The target is a DUF504 domain-containing protein from a Euryarchaeota archaeon.

Target sequence: MGEPLFPRDVLNRIKWTSGSSLTRAQVVILHRGAPGDRKKIPGSQIISVGHLFFETTEATIPLHRILEIWYDGKLLFDRGSVRNKESD

Starting nanobody, numbered sequentially along the chain: QVQLVESGGGLVQAGGSLRLSCAASGNISDEYIMGWYRQTPGSQRELVATIYEDRAINAGNTNYVDSVKGRFTISGDNAKNTVYLQMSSLKPEDTAVYYCNLIEFSPDLRGRSDYWGQGTQVTVSS

Co-folded model of the target and the binder:
């Protein structure tokens, strides 16, 4: 899989791959007001992953807010700069 | 409550062009996804193209289903709360009811609101 810009695909791969579990993932989102404008969402809080957003026990979060996805300490997705208005 | 008003559908020959418009009436949140889905009888609605916007940080991007890339262009006019779908090089398989969709995200992300237009028919004759 050579397309690192699709966080939905990364989350679904973790969810549906044998031997993997979202409970071992951590999702970092853009969240203004938090330190560094970042908030960590434990994968154990994720209820569903939709086409345009995902739901946690506490929130409905656009996939576009995802900055990083970690699994067992390994970075699987990195969006880069938070100033990506003109690029995908 | 937000209402979506769609326009621009119709009958066109293969290879032709149409421009769909969707205007949202009322105030919408700073963070939203707006765009177009399409549906043929007996099938689920298919995502066609969307714009994500977060006006508070001036962030945005677009997304397309592979079958329309290079032929359709989604664009927005934030001053009018309106999105457009420019459809070019139309094929008979593009024939469907096209629905405008708006998803708003609350500032605290504790909720979202989904709105759908009534749909506009696009028919592409061979």
């Amino acid at each position: 899989m050579g397309e690192p810009l699709f966080p939905r695909d990364v989350l679904n791969r973790i969810k549906w791959t044998s031997g993997s579990s979202l409970t071992r993932a951590q999702v970092v989102i853009l969240h203004r007001g938090a330190p560094g404008d970042r908030k960590k969402i434990p994968g154990s809080q994720i209820i569903s992953v939709g086409h345009l957003f995902f739901e946690t026990t506490e929130a409905t979060i656009p996939l576009h807010r995802i900055l990083e996805i970690w699994y067992d300490g390994k970075l699987l997705f990195d969006r880069g700069s938070v100033r990506n208005k003109e690029s995908d | 409550q937000v209402q979506l008003v769609e326009s621009g559908g119709g009958l066109v020959q293969a290879g032709g062009s149409l421009r769909l418009s969707c205007a949202a009436s009322g105030n919408i949140s700073d963070e939203y996804i707006m765009g177009w889905y399409r549906q043929t009888p007996g099938s689920q609605r298919e995502l066609v193209a969307t714009i994500y916007e977060d006006r508070a940080i001036n962030a945005g991007n677009t997304n397309y289903v592979d079958s329309v890339k290079g032929r359709f262009t989604i664009s927005g006019d934030n001053a009018k709360n309106t999105v457009y779908l420019q459809m070019s090089s139309l094929k008979p398989e593009d024939t469907a009811v096209y629905y405008c969709n708006l998803i708003e995200f609350s500032p605290d992300l504790r909720g979202r609101s989904d709105y759908w237009g009534q749909g506009t028919q696009v028919t592409v004759s061979s």

All structures and binding outcomes described here are computed predictions, not measurements.

Q: Leu109, in the binder's CDR3 loop, lies against target Arg65 and forms a backbone-to-backbone hydrogen bond with target Thr60. What does L109S do?

A: The variant ranks worse, so the starting sequence remains the working design. No reliable binding pose is predicted. Serine has the same backbone groups, which suggests that leucine's nonpolar side chain helps seat the loop.

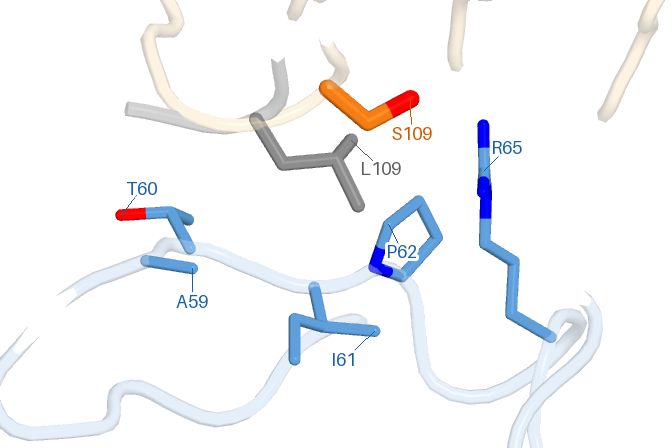
L109S is laid onto the earlier pose near target Thr60 and Arg65, with the old side chain gray, the new one orange and target residues blue. In every panel, a dashed line is a polar contact in that particular model; only those that persist from model to model count as bonds in the text.

Q: Binder Glu31, in CDR1, touches target Pro62 and forms a salt bridge with target Arg65, while Ala59 in CDR2 has no stable contact. How do E31S and A59L fare together?

A: They rank far worse and are dropped. The binder cannot be placed with confidence. Losing the charge that pairs with Arg65 is a plausible cause, though either edit could contribute.

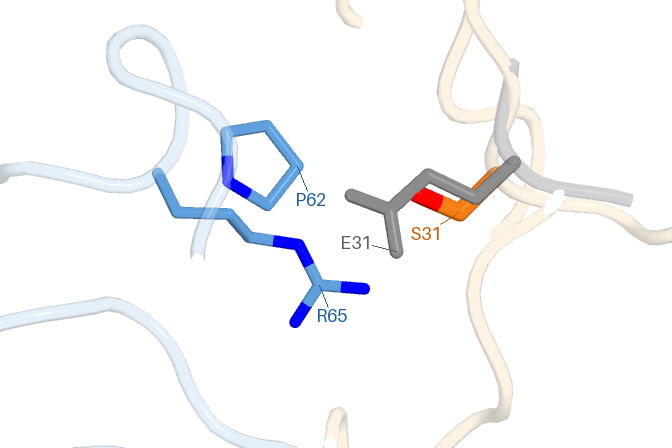
E31S is shown beside target Pro62 and Arg65.

Q: L109I swaps the binder leucine that meets target Thr60 and Arg65 for its isomer. Does the difference matter?

A: It does: the design ranks far worse, with no dependable pose, and Leu109 stays. Isoleucine is similarly nonpolar but branches next to the backbone. Taken with the serine result, this suggests that the site depends on leucine's particular shape.

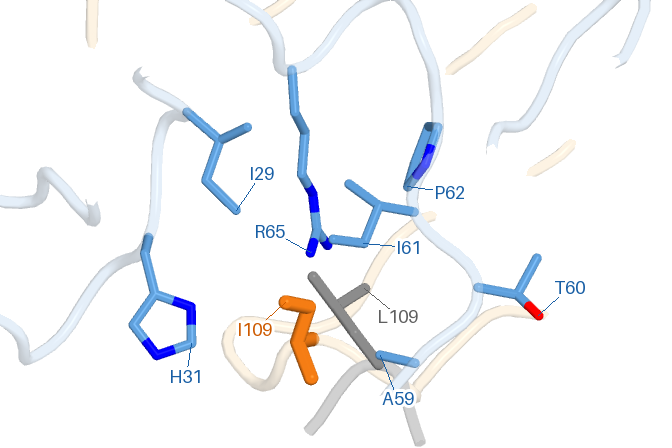
L109I appears among target residues including Thr60, Ile61 and Arg65.

Q: In the binder's CDR2, Ala56 only grazes target Arg32, while Ile57 rests against it. What follows from A56P with I57Q?

A: The pair ranks better, and both edits enter the working design. Pro56 makes no lasting contact, but Gln57 lies against Arg32 and adds a hydrogen bond to it. An amide probably suits arginine's charged tip better than a hydrocarbon does, and proline may stiffen the loop, but this step does not separate the two effects.

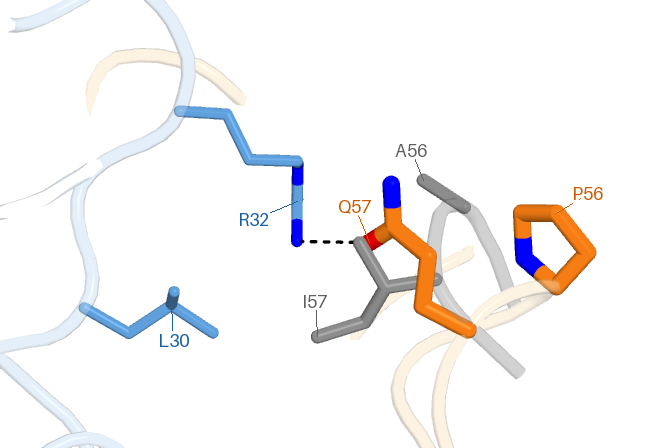
I57Q and A56P are shown with target Leu30 and Arg32.

Q: Phe105 in the binder's CDR3 touches target Phe53, Thr60 and Pro62. How does F105M compare?

A: It ranks far worse and is set aside. Met105 still reaches Phe53 and Pro62, but not Thr60. Binder Ile33 gains contact with target Phe53, while binder Glu31 leaves target Pro62 and binder Arg112 loses its salt bridge to target Glu55. The rigid ring may organize its surroundings in a way that flexible methionine cannot.

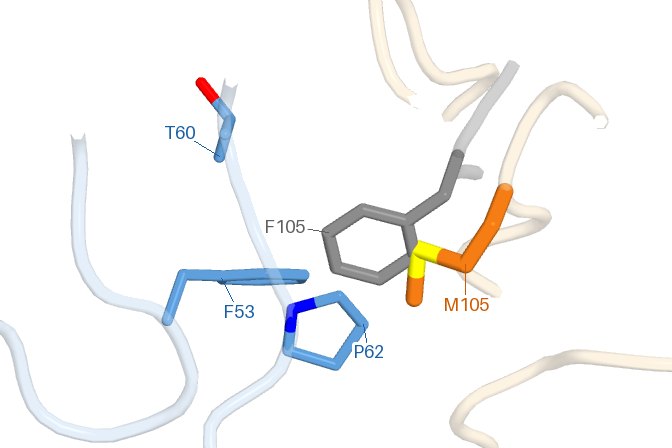
F105M is drawn with target Phe53, Thr60 and Pro62.

Q: E31D shortens the binder side chain that touches target Pro62 and pairs with target Arg65, while keeping its charge. What is the result?

A: The design ranks far worse and has no trustworthy pose, so Glu31 is retained. Negative charge alone appears insufficient. Glutamate's extra methylene group probably supplies the reach needed to lie along Pro62 and meet Arg65.

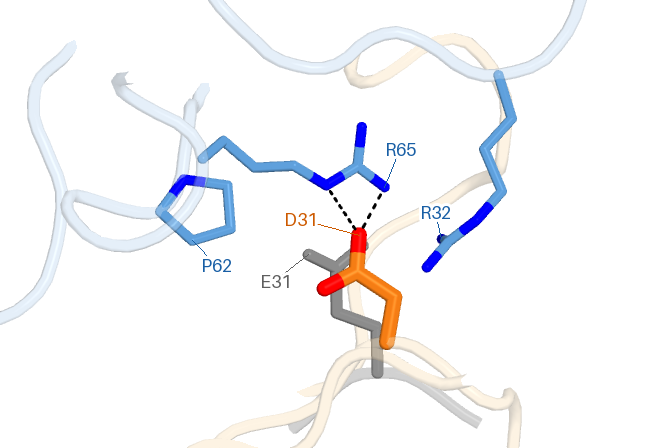
E31D is shown near target Arg32, Pro62 and Arg65.

Q: Neither Asn58 in the binder's CDR2 nor Gly111 in its CDR3 touches the target consistently. What happens with N58D and G111Y?

A: This combination ranks far worse and is not kept. The binder's placement becomes uncertain, and the contacts of the original residues offer no explanation.

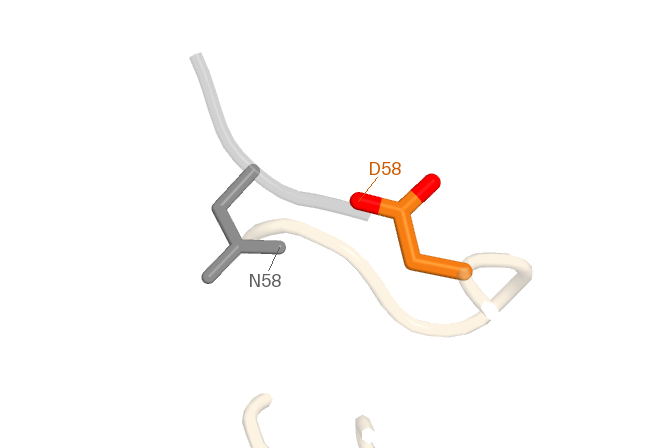
N58D is overlaid on the earlier pose, with no target residue near enough to draw.

Q: N58D, at a binder position without a stable contact, is now paired with I103Y in CDR3, where isoleucine leans on target Phe53. How does this pair rank?

A: Far worse, with no convincing pose, and the working design is unchanged. This step and the previous one share N58D, which casts suspicion on the added negative charge, although neither tests it alone.

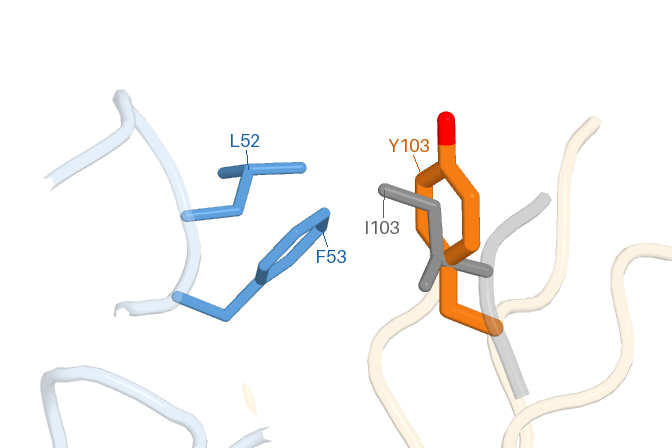
I103Y is shown next to target Leu52 and Phe53.

Q: Binder Tyr52, in CDR2, lies against target Pro62 and His64, and binder Leu109 meets target Thr60 and Arg65. What comes of Y52H with L109H?

A: The variant ranks far worse and is discarded. Its position on the target is unresolved. Histidine is smaller than tyrosine and more polar than leucine, so packing could suffer at either site.

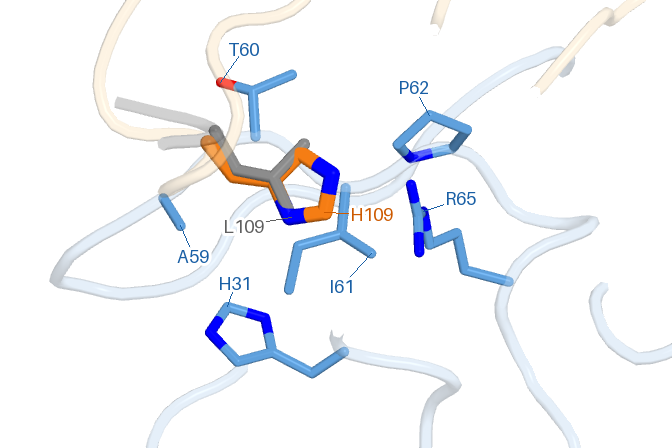
L109H is drawn among target residues including Thr60, Pro62 and Arg65.

Q: E104A and G111Y change two binder CDR3 residues that have no regular contact with the target. Where does this variant land?

A: It ranks better and becomes the working design. Neither Ala104 nor Tyr111 gains a steady partner, so the contacts do not explain the improvement, and neither edit can be credited alone. Since Tyr111 is acceptable here, N58D looks more suspect in their earlier pairing.

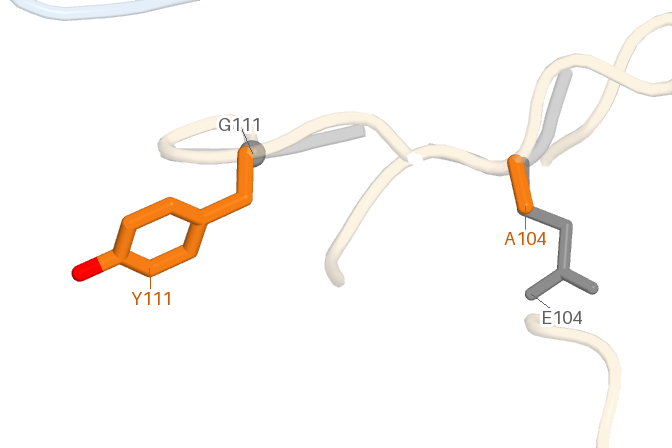
G111Y and E104A are shown, with no target residue within drawing range.

Q: In the binder's CDR2, Thr50 touches target Leu52, and Tyr52 touches target Pro62 and His64. T50I and Y52F leave both positions without a hydroxyl group. What is the effect?

A: The design ranks far worse, and both edits are dropped. No reliable pose emerges. One of the hydroxyls may matter, or the larger isoleucine may crowd target Leu52, but the paired edits leave this open.

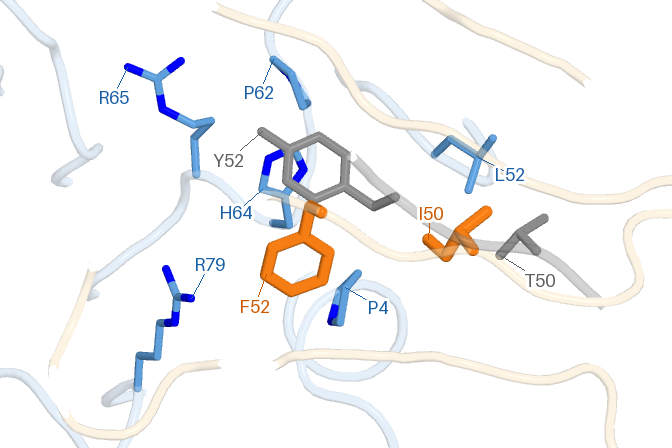
Y52F and T50I appear with target residues including Leu52, Pro62 and His64.

Q: Y52S removes the binder ring beside target Pro62 and His64, while I103W enlarges the binder residue beside target Phe53. How does that trade turn out?

A: It ranks far worse, lacks a credible pose and is not carried forward. Serine probably cannot cover the surface that tyrosine does, and tryptophan may be too bulky. Either could account for the result.

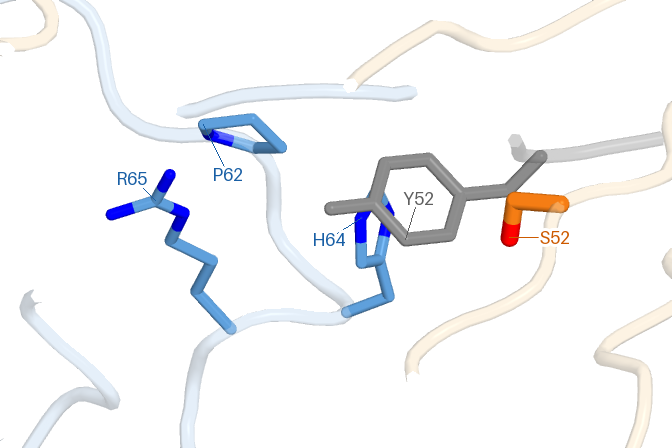
Y52S is shown with target Pro62, His64 and Arg65.

Q: Binder Phe105 spans target Phe53, Thr60 and Pro62, whereas Arg110, also in CDR3, just brushes target Glu58. What do F105V and R110S do?

A: Together they rank far worse and are rejected. Val105 keeps Phe53 and Pro62 but misses Thr60, Ser110 has no stable contact, and the pose shifts. Binder Ile33 picks up target Phe53, but binder Glu31 and Tyr52 both leave target Pro62, and binder Leu109 loses its backbone hydrogen bond to target Thr60. The resemblance to F105M points to the missing ring, though R110S may contribute.

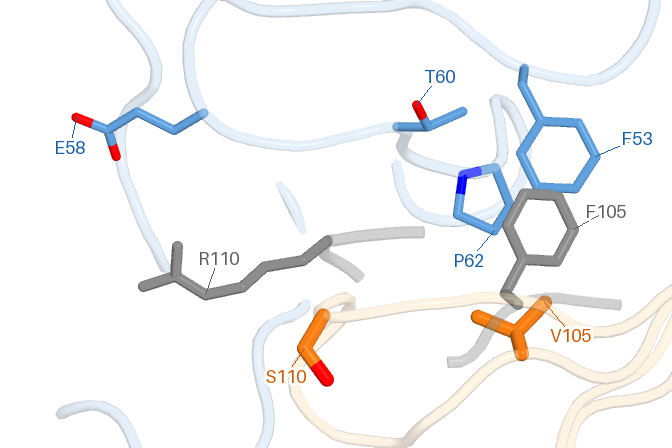
F105V and R110S are drawn with target Phe53, Glu58, Thr60 and Pro62.

Q: Binder Ile103 sits against target Phe53. What happens when I103Y is the only edit?

A: The design ranks better, and Tyr103 joins the working design. It touches target Leu52 as well as Phe53, and binder Arg112 gains a hydrogen bond to target Thr60. The ring probably fills this nonpolar patch more fully and may help position Arg112. The earlier result with N58D and I103Y therefore more likely reflects N58D, although binder positions 104 and 111 have also changed since then.

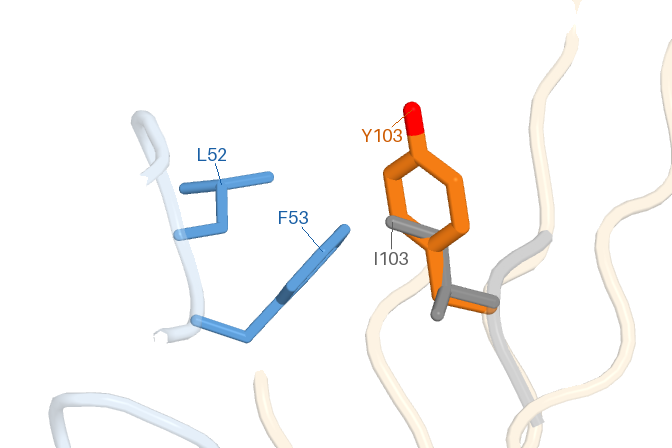
I103Y is pictured alongside target Leu52 and Phe53.

Q: Binder Glu31 meets target Pro62 and Arg65, and binder Tyr52 meets target Pro62 and His64. How does E31Q with Y52L perform?

A: This variant ranks far worse and cannot be placed reliably, so both original residues stay. Glutamine preserves length without charge, and leucine offers a nonpolar surface without a ring or hydroxyl. Either loss could be responsible.

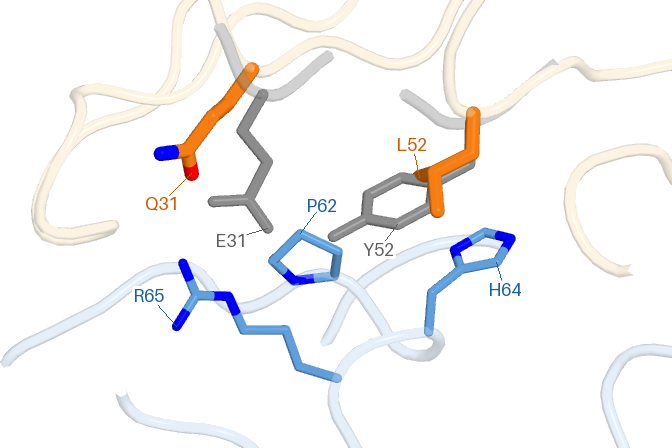
E31Q and Y52L are superimposed on the earlier pose near target Pro62, His64 and Arg65.

Q: With Tyr103, Ala104 and Tyr111 now in the binder, F105M again replaces the ring that touches target Phe53, Thr60 and Pro62. How does it fare in this setting?

A: Once more it ranks far worse, this time without a dependable pose, and Phe105 is kept. The preference for phenylalanine over methionine holds in both versions of the loop, probably because of its broad, flat shape.

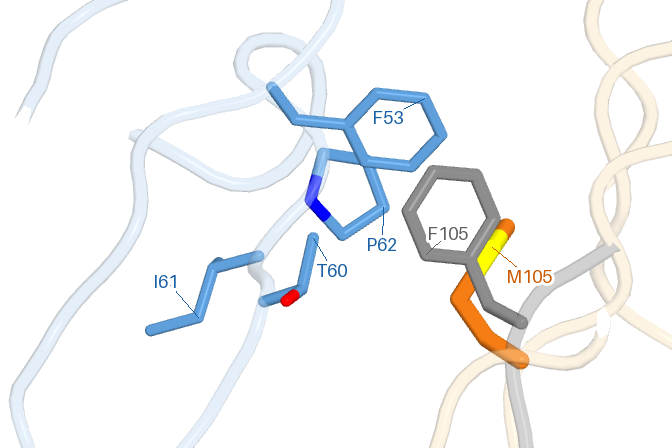
F105M is shown with target Phe53, Thr60, Ile61 and Pro62.

Q: Binder Tyr103 covers target Leu52 and Phe53. What does Y103L change?

A: Leucine ranks worse, so tyrosine stays. Leu103 touches the same target residues, but the hydrogen bond from binder Arg112 to target Thr60 disappears. That bond is also absent with isoleucine at 103, which suggests that part of tyrosine's advantage lies in supporting Arg112.

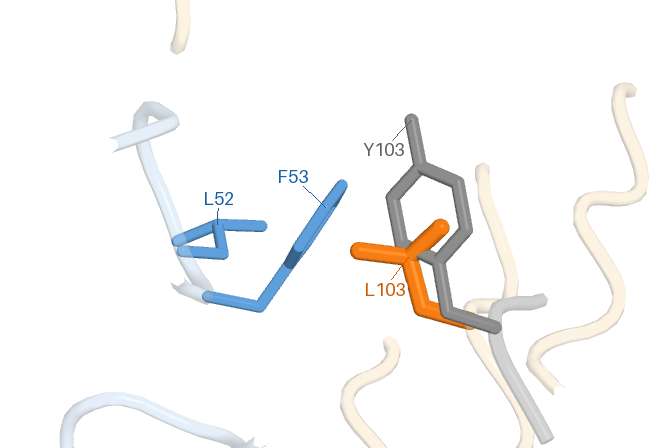
Y103L appears beside target Leu52 and Phe53.

Q: Binder Ile33, in CDR1, and binder Thr50, in CDR2, both lie against target Leu52. What is the outcome of I33Y with T50K?

A: The pair ranks far worse and is left out of the working design. No reliable pose is found. Both new side chains are larger, and lysine brings a charge next to a nonpolar residue, so crowding or a buried charge may be responsible. Neither edit is tested alone.

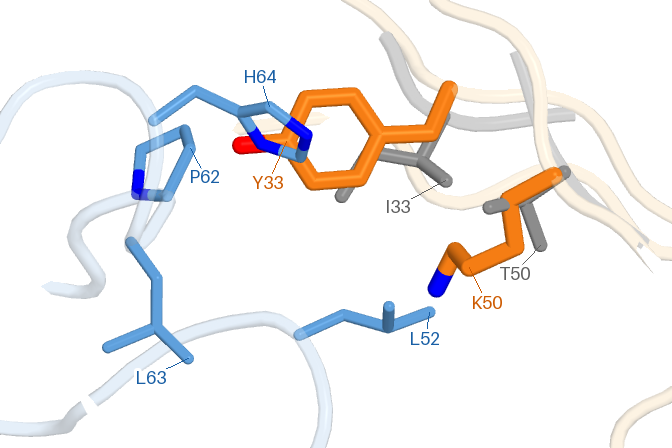
I33Y and T50K are laid onto the earlier pose with target Leu52, Pro62, Leu63 and His64.

Q: Binder Leu109 now rests on target Ile61 as well as Arg65, and keeps its backbone hydrogen bond to target Thr60. How does L109I rank here?

A: It ranks far worse, as before, and is not adopted. The pose is again uncertain. Branching close to the backbone may interfere with the pairing to Thr60 or fit poorly against Ile61 and Arg65.

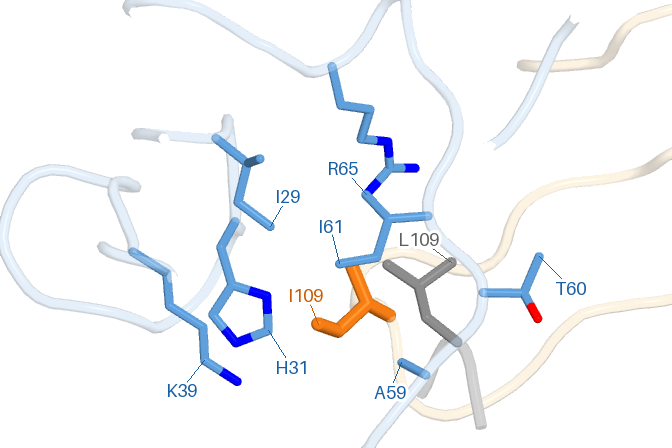
L109I is drawn with target residues including Thr60, Ile61 and Arg65.

The best design overall carries A56P, I57Q, I103Y, E104A and G111Y. It ranks far better than the starting nanobody, and its interface is predicted with confidence.

Final sequence: QVQLVESGGGLVQAGGSLRLSCAASGNISDEYIMGWYRQTPGSQRELVATIYEDRPQNAGNTNYVDSVKGRFTISGDNAKNTVYLQMSSLKPEDTAVYYCNLYAFSPDLRYRSDYWGQGTQVTVSS

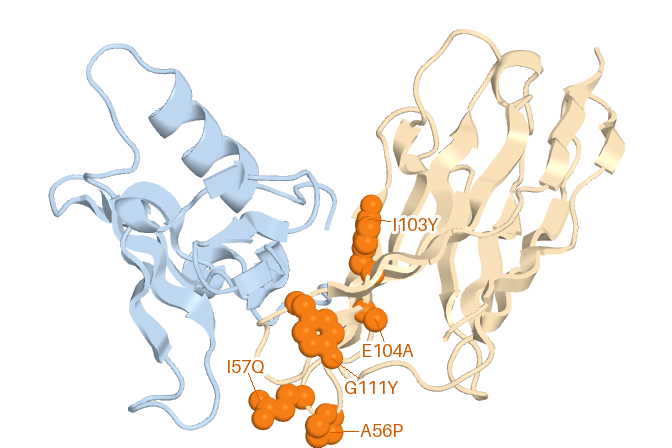
The whole final complex is shown with the target pale blue, the binder pale orange and the side chains that differ from the start as orange spheres.

Against this target, the predictions favor a binder whose CDR3 covers the surface formed by target Leu52, Phe53 and Thr60 to Pro62. They prefer aromatic rings at two binder positions: tyrosine at 103, over target Leu52 and Phe53, and phenylalanine at 105, across target Phe53, Thr60 and Pro62. At binder position 109 they favor leucine, which lies on target Ile61 and Arg65 while its backbone pairs with target Thr60. Binder Arg112 adds a salt bridge to target Glu55 and a hydrogen bond to target Thr60, though no step tests a replacement.

Outside CDR3, the predictions favor the long acidic side chain of binder Glu31 opposite target Arg65, and binder Tyr52 against target Pro62 and His64, although Tyr52 is only ever changed alongside another residue. Binder Ile33, Leu47 and Thr50 give target Leu52 uncharged neighbors of modest size. Target Arg32 appears to suit polar partners: in the final model, binder Gln57 rests against it and binder Asp54 forms a salt bridge with it. Binder Pro56, Ala104 and Tyr111 come from pairs of edits that rank better, but have no steady target contact.

The predictions argue against a shorter acid at binder position 31, leucine in place of tyrosine at 103, methionine at 105, and serine or isoleucine at 109. On the weaker evidence of paired edits, they also disfavor a neutral residue at 31, larger side chains at 33 and 50, any of the tested replacements for Tyr52, aspartate at 58 and valine at 105.